# A nanobody against ribosomal protein L29

The target is 50S ribosomal protein L29 from Oscillibacter.

Target sequence: MSVYTTEELLEAKRSIASTLGKCEKAVLKLAPGKSQHTLTVRRIRAFQISLELIDQALKDAEPEITTNL

Starting nanobody, numbered sequentially along the chain: QVQLVESGGGMVQPGGSLRLSCAASGFTFEDYEMSWVRRAPGKGPEWVSDIYGFSGFSYYADSVKGRFTISRDNAKNTLYLQMNSLKPEDTALYYCVKQDYGGGKNIRSWGQGTQVTVSS

Predicted starting complex, target first:
Amino acid sequence: MSVYTTEELLEAKRSIASTLGKCEKAVLKLAPGKSQHTLTVRRIRAFQISLELIDQALKDAEPEITTNL
Amino acid sequence: QVQLVESGGGMVQPGGSLRLSCAASGFTFEDYEMSWVRRAPGKGPEWVSDIYGFSGFSYYADSVKGRFTISRDNAKNTLYLQMNSLKPEDTALYYCVKQDYGGGKNIRSWGQGTQVTVSS
């Protein structure tokens, strides 16, 4: 059971997903082996983990998926 | 208008493979998380896999890990699901789903689905 509301989780997800996209673009412009590239790669992984955990919490809190059909 | 059109379903023997496609239109495809959801006979919908837009970050339900691979081609506005080592339990109607998180709720758009039948 998540301590956070669905709205809070979705807002966090939106913010983290946006930042992940920016990091993915930035890392393409950084030279491998430099400290800035290494930091960005680690941030990307941290955000990926966070998104998967948030999505698990959203799925655990969500009633059975319904179609509009 | 958002349109999602699934294809690639069919009948296959246990252990076989299928590749599903979903042609997307009416929105900026690369901006949105996409999912595959399936509905087996007599059951409610079951989440299968998610994939994020630009990064392609993806993950899977435990029941399909190691057998299914989600992917996307943002240049072709197409979502894919490669299904290997198929089991009778994978028999279901498979839906392509667009996830939209605007406004503090997850608003989903669904295709009509493509049938996968794994006969034993």
């Amino acid at each position: 059971m998540s301590v956070y509301t669905t709205e809070e989780l979705l807002e966090a997800k939106r913010s983290i997903a946006s930042t992940l996209g920016k990091c993915e673009k930035a890392v393409l412009k950084l030279a491998p082996g430099k400290s800035q590239h290494t930091l960005t790669v680690r941030r990307i992984r941290a955000f990926q983990i966070s998104l998967e955990l948030i999505d698990q919490a959203l799925k655990d809190a969500e009633p059975e998926i319904t179609t509009n059909l | 208008q958002v349109q999602l059109v699934e294809s690639g379903g069919g009948m296959v023997q246990p252990g076989g493979s299928l590749r599903l496609s979903c042609a997307a239109s009416g929105f900026t495809f690369e901006d949105y998380e996409m999912s595959w959801v399936r509905r087996a006979p007599g059951k409610g919908p079951e989440w299968v896999s998610d994939i994020y837009g630009f990064s392609g970050f993806s993950y899977y339900a435990d029941s399909v890990k190691g057998r299914f691979t989600i992917s996307r081609d943002n240049a072709k506005n197409t979502l894919y699901l490669q299904m290997n080592s198929l089991k009778p339990e994978d028999t279901a109607l498979y839906y392509c789903v667009k996830q939209d998180y605007g406004g503090g709720k997850n608003i989903r758009s669904w295709g009509q689905g493509t049938q996968v039948t794994v006969s034993s």

All structures and outcomes here are computed predictions, and none has been checked by experiment.

## CDR1 and CDR2 against the target helices

Should the binder carry E33W+Y59N, its predicted affinity falls below that of the starting design, our baseline. In the baseline, E33 in CDR1 forms a salt bridge with target K13, while Y59 in CDR2 lies against target E52 and D55, hydrogen-bonding to the latter. The variant has no reliable pose, but losing a charge partner and a long aromatic side chain could explain the decline.

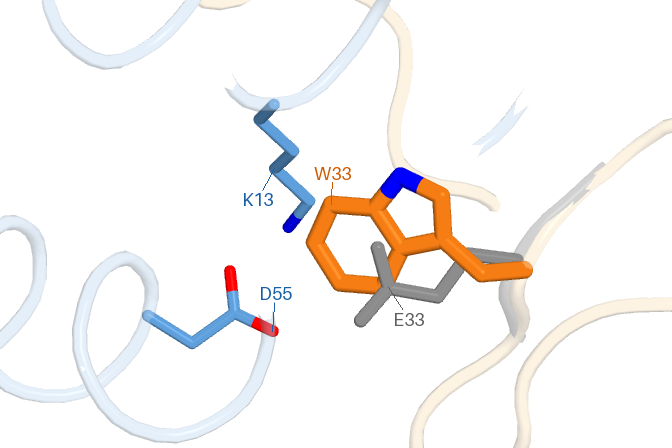
E33W overlaid on the baseline pose near target K13 and D55, with the old side chain gray, the new one orange and target residues blue. Each close-up shows one of several predicted models, with close polar atoms joined by dashes; a bond that most other predictions lack is treated as absent in the text.

Following S55L+F57V, predicted binding is greatly reduced. In the baseline's CDR2, S55 rests against target L20 and E24, and F57 against target Q48. The variant cannot be placed with confidence. Leucine may crowd a spot that suits serine, or valine may fall short of the surface the ring reaches.

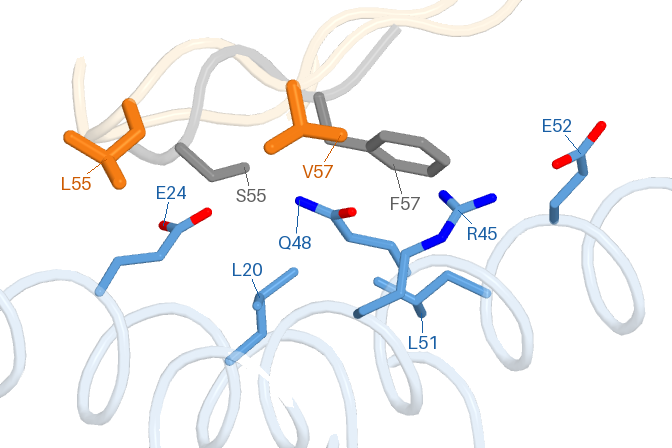
S55L+F57V with target L20, E24, Q48 and nearby residues.

Once Y52Q+G104D is introduced, the nanobody is expected to become a much weaker binder. Its Y52 contacts target K13, A17 and L51 and hydrogen-bonds to D55, whereas G104 in CDR3 only grazes target E7 and L10. No dependable pose emerges. Glutamine gives up a broad ring, and aspartate may repel target E7, so either could be responsible.

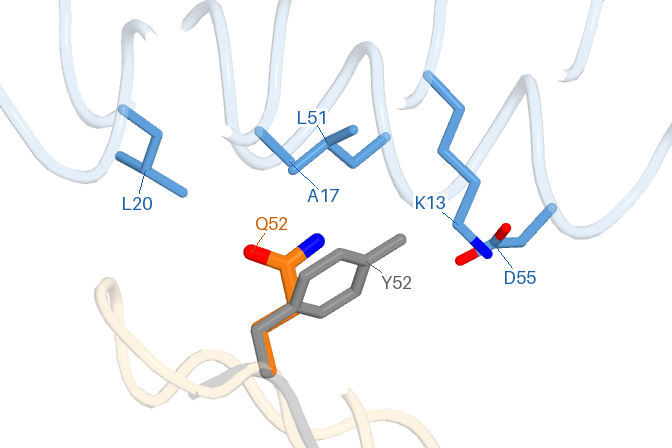
Y52Q overlaid on the baseline pose among target K13, A17, L51 and D55.

Here is the prediction for Y52R+N106Y: binding is down. The binder exchanges the Y52 ring for a flexible cation and enlarges N106, which rests against target L10. Arginine could in principle pair with target D55, but it would also sit near the positive K13. The variant's placement is too uncertain to test either idea.

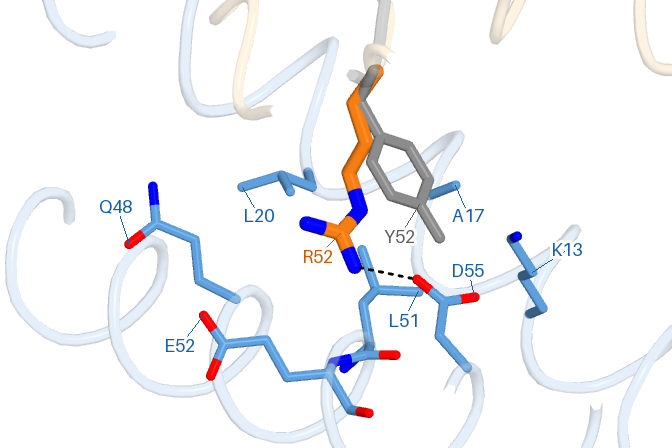
Y52R with target K13, A17, L51, D55 and their neighbours.

Y52K+S55Y is flagged as probably far looser than the baseline in the model. Lysine removes the binder's ring at position 52, while tyrosine adds bulk where S55 meets target L20 and E24. With no trustworthy pose, we can only infer that a ring at 55 does not make up for one lost at 52.

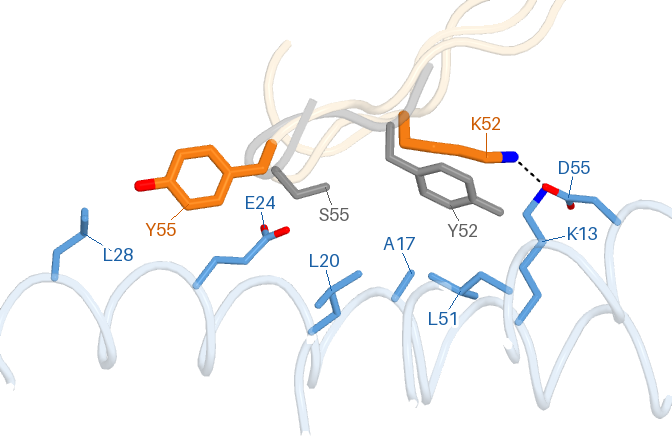
Y52K+S55Y with target K13, A17, L20, E24, L51 and D55.

Should the binder carry F57R+Y59R, its computed affinity falls sharply. Arginine might look attractive near the target's acidic E52 and D55, yet the variant finds no convincing position. The baseline rings cover target Q48, E52 and D55, and their flat surfaces may matter more than opposite charge.

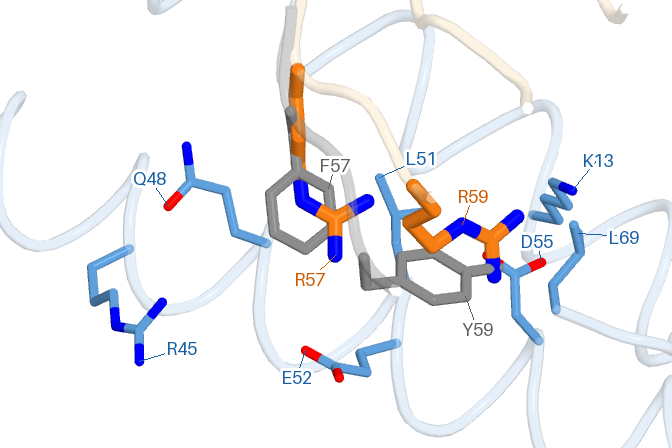
F57R+Y59R with target Q48, L51, E52, D55 and surrounding residues.

Following E33L+K105L, modelled binding is much reduced. Leucine cannot keep the salt bridge from binder E33 to target K13, while K105 in CDR3 only brushes target L10 in the baseline. The bridge is the more obvious suspect, though the mutations are not separated and the new contacts are unresolved.

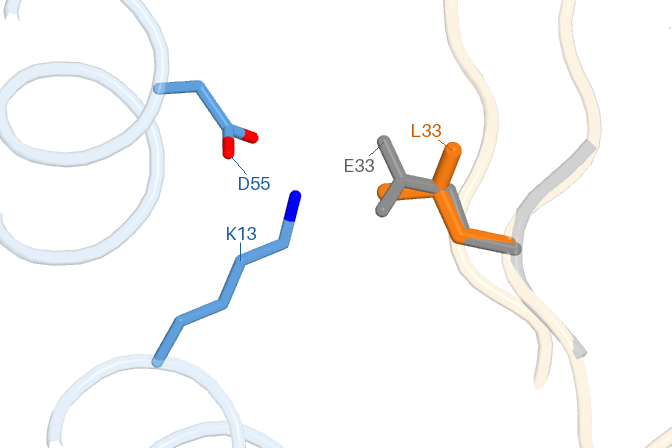
E33L overlaid on the baseline pose beside target K13 and D55.

Once E33D+S55Y is introduced, the nanobody is predicted to bind far more weakly. Aspartate keeps the charge of binder E33 but may be too short to reach target K13. Binder S55 again grows beside target L20 and E24, and again no reliable pose results, so crowding is also plausible.

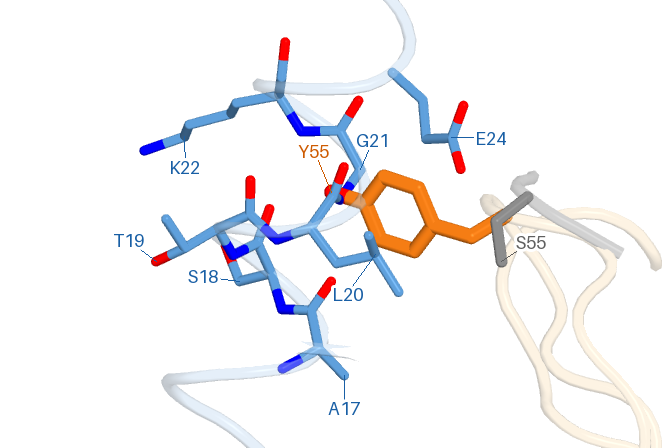
S55Y overlaid on the baseline pose near target A17, L20, G21 and E24.

## CDR3 and the aromatic residues around target K13

Here is the prediction for Y101W+G104H: binding is up. Binder Y101 contacts target L10 and K13, hydrogen-bonding to K13; W101 instead lies against K13 and R14, with a backbone hydrogen bond to R14. Binder H104 contacts and hydrogen-bonds to target E7, which glycine hardly reaches, and G103 gains a backbone hydrogen bond to target R14.

These gains apparently outweigh the contacts lost from binder S55 to target E24 and from binder N106 to target L10. Both mutations carry forward as the new baseline.

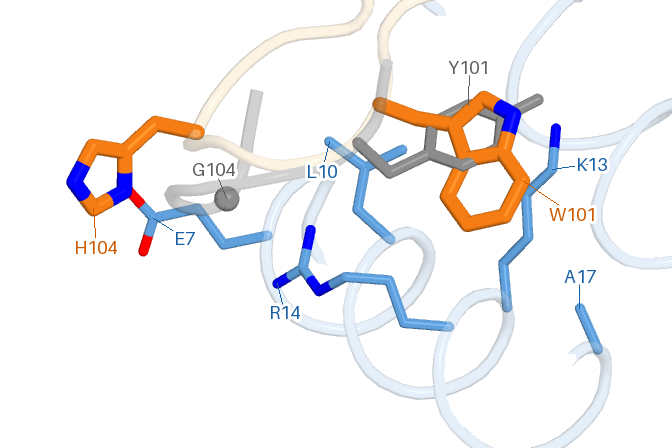
Y101W+G104H with target E7, L10, K13 and R14.

Y52F+W101Y is flagged as probably far looser than this baseline in the model. Phenylalanine keeps the ring of binder Y52 but lacks the hydroxyl for bonding to target D55, while position 101 returns to tyrosine. The lost hydrogen bond is a plausible cause, although the pose is uncertain and the reversion may contribute.

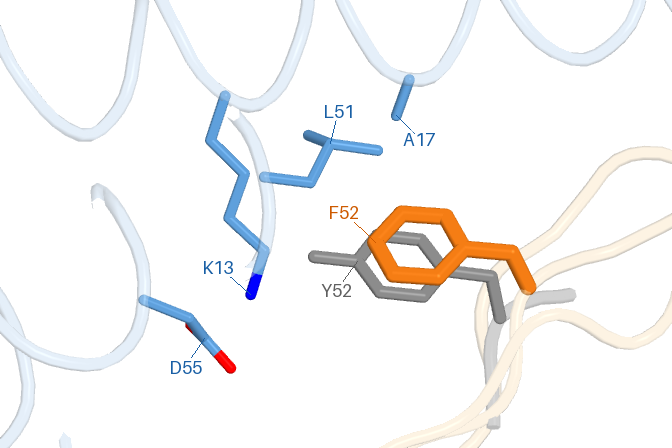
Y52F with target K13, A17, L51 and D55.

Should the binder carry Q99H+W101Y, its predicted affinity falls. Neither glutamine nor histidine at binder position 99 touches the target consistently. Y101 keeps the tryptophan's contacts with target K13 and R14 and adds L10, and binder S55 regains target E24. The contacts do not explain this decline.

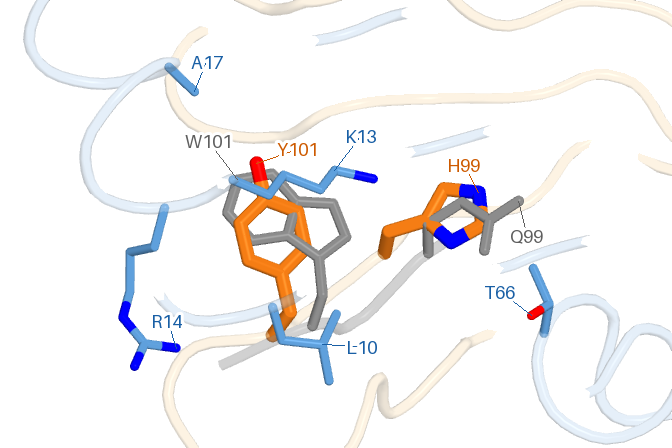
Q99H+W101Y with target L10, K13, R14, A17 and T66.

Following W101Y+N106V, predicted binding is enhanced. Binder N106 only skims target L10, whereas V106 settles against target L58. Binder Y101 now touches target L10, K13 and L58, no longer lying against R14 but keeping the backbone hydrogen bond to it. Binder Y52 trades its packing against target K13 for a hydrogen bond.

Valine and tyrosine plausibly form a small hydrophobic cluster with the target leucines. This variant becomes the baseline, retaining H104. It also shows that Y101 is tolerated, which strengthens the suspicion against Y52F.

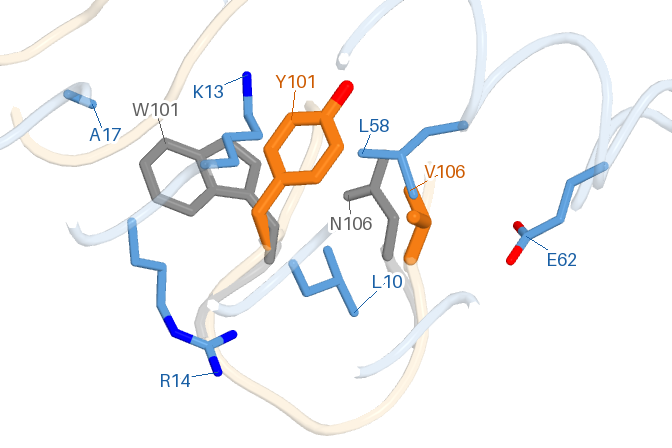
W101Y+N106V with target L10, K13, R14 and L58.

Once Y101E+H104K is introduced, the nanobody is expected to become a weaker binder. E101 forms a salt bridge with target R14 and still touches L10, but loses K13 and L58. K104 touches target E7 without histidine's hydrogen bond. The hydrogen bonds from binder Y52 to target K13 and from binder G103 to target R14 also disappear. Matching charges seems a poor exchange for the existing fit.

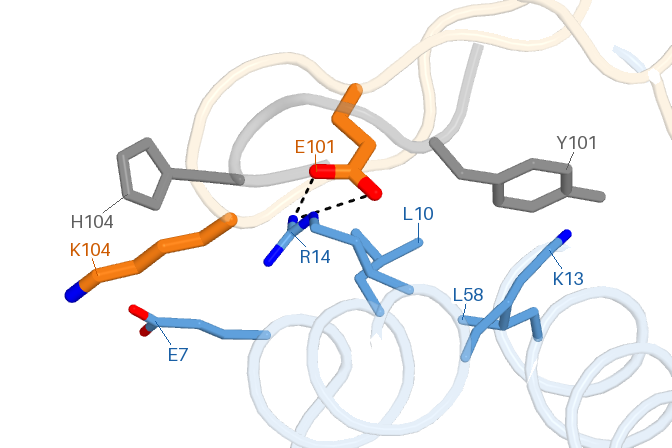
Y101E+H104K with target E7, L10, K13, R14 and L58.

Here is the prediction for Y101L+S109R: binding is far down. L101 keeps target L10, K13 and the backbone bond to R14, but misses L58. Binder S109 grazes target T66 and N68, while R109 finds no lasting partner. Despite some added packing elsewhere, binder Y52, Y59 and G103 lose hydrogen bonds to target K13, K59 and R14, respectively, suggesting a disturbance well beyond the mutated sites.

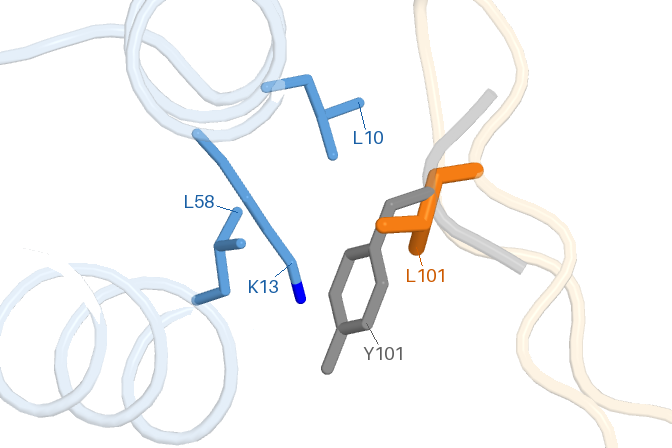
Y101L with target L10, K13 and L58.

## Around target L58 and the adjoining CDR2 surface

G103P+V106K is flagged as probably far looser than the baseline in the model. Proline restricts the binder's backbone where G103 bonds to target R14, and lysine puts a charge where V106 meets the nonpolar target L58. Either could upset CDR3, but there is no credible pose to show how.

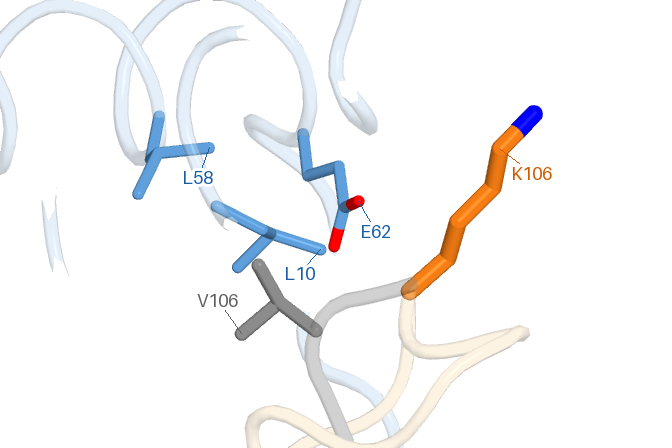
V106K overlaid on the baseline pose near target L10, L58 and E62.

Should the binder carry Y59V+R108K, its computed affinity falls steeply. V59 still touches target E52 and D55 but cannot make tyrosine's hydrogen bonds to D55 and K59. Binder R108 only brushes target L58, K59, T66 and T67, whereas K108 rests against P63.

The pose also shifts. Among other changes, binder D50 switches its salt bridge from target K59 to K13, binder G56 loses its backbone bond to target E24, and binder F57 leaves target L20. The Y59 hydroxyl may help hold CDR2 in register, though R108K could share the blame.

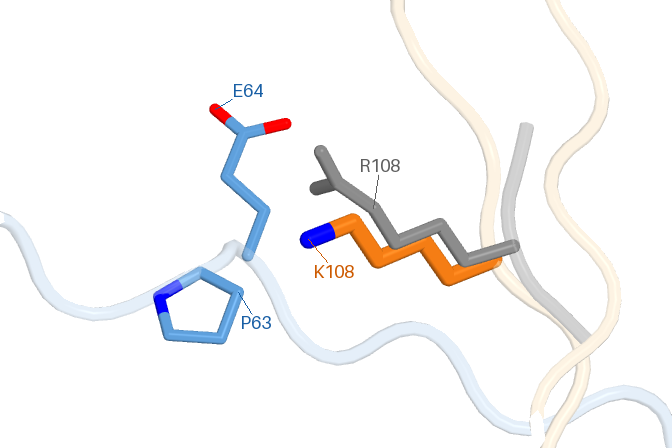
R108K near target P63 and E64, with the baseline binder overlaid on the new pose.

Following F54R+V106A, predicted binding is greatly reduced. Binder F54 covers target A17, but R54 makes no steady contact. A106 gives up target L58 and only skims L10 and E62. Binder Y101 also loses target L58, while G56 and F57 lose target E24 and L20, respectively. Removing nonpolar surface from both loops probably loosens their neighbours too.

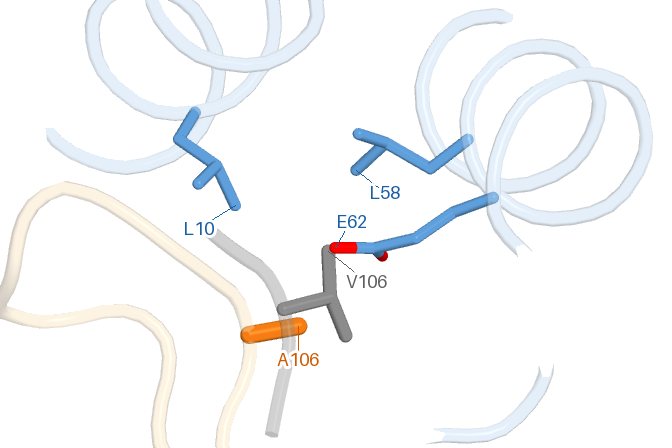
V106A with target L10, L58 and E62.

## The whole interface

The best design is the baseline produced by W101Y+N106V. Because position 101 has returned to tyrosine, it differs from the start only by G104H+N106V. It is predicted to bind far better than the starting nanobody, with moderate confidence in the modelled interface.

Final sequence: QVQLVESGGGMVQPGGSLRLSCAASGFTFEDYEMSWVRRAPGKGPEWVSDIYGFSGFSYYADSVKGRFTISRDNAKNTLYLQMNSLKPEDTALYYCVKQDYGGHKVIRSWGQGTQVTVSS

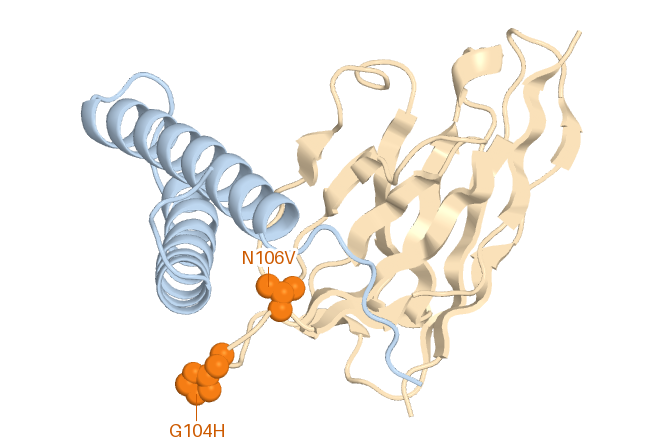
The final complex, with the target pale blue, the binder pale orange and the side chains of G104H+N106V as orange spheres.

The predictions favor an aromatic CDR2 lying across the target helices. Binder Y52 and Y59 supply both rings and hydroxyls, bonding to target D55 and to K13 and K59, respectively. Binder F54 covers target A17, and F57 covers target L20, Q48 and L51, with the small S55 and G56 between the two rings. Acidic binder residues E33 and D50 pair with target K13 and K59, and framework W47 also rests against that K59.

In CDR3, they favor an aromatic residue at 101 near target K13, glycine at 103 for a backbone bond to target R14, histidine at 104 to hydrogen-bond with target E7, and a compact hydrophobe such as valine at 106 against target L58.

They disfavor variants that replace E33 or the CDR2 aromatics, enlarge S55, put proline at 103, shrink V106, or trade nonpolar contacts for charges. Every variant pairs two mutations, so these preferences for individual positions remain inferences.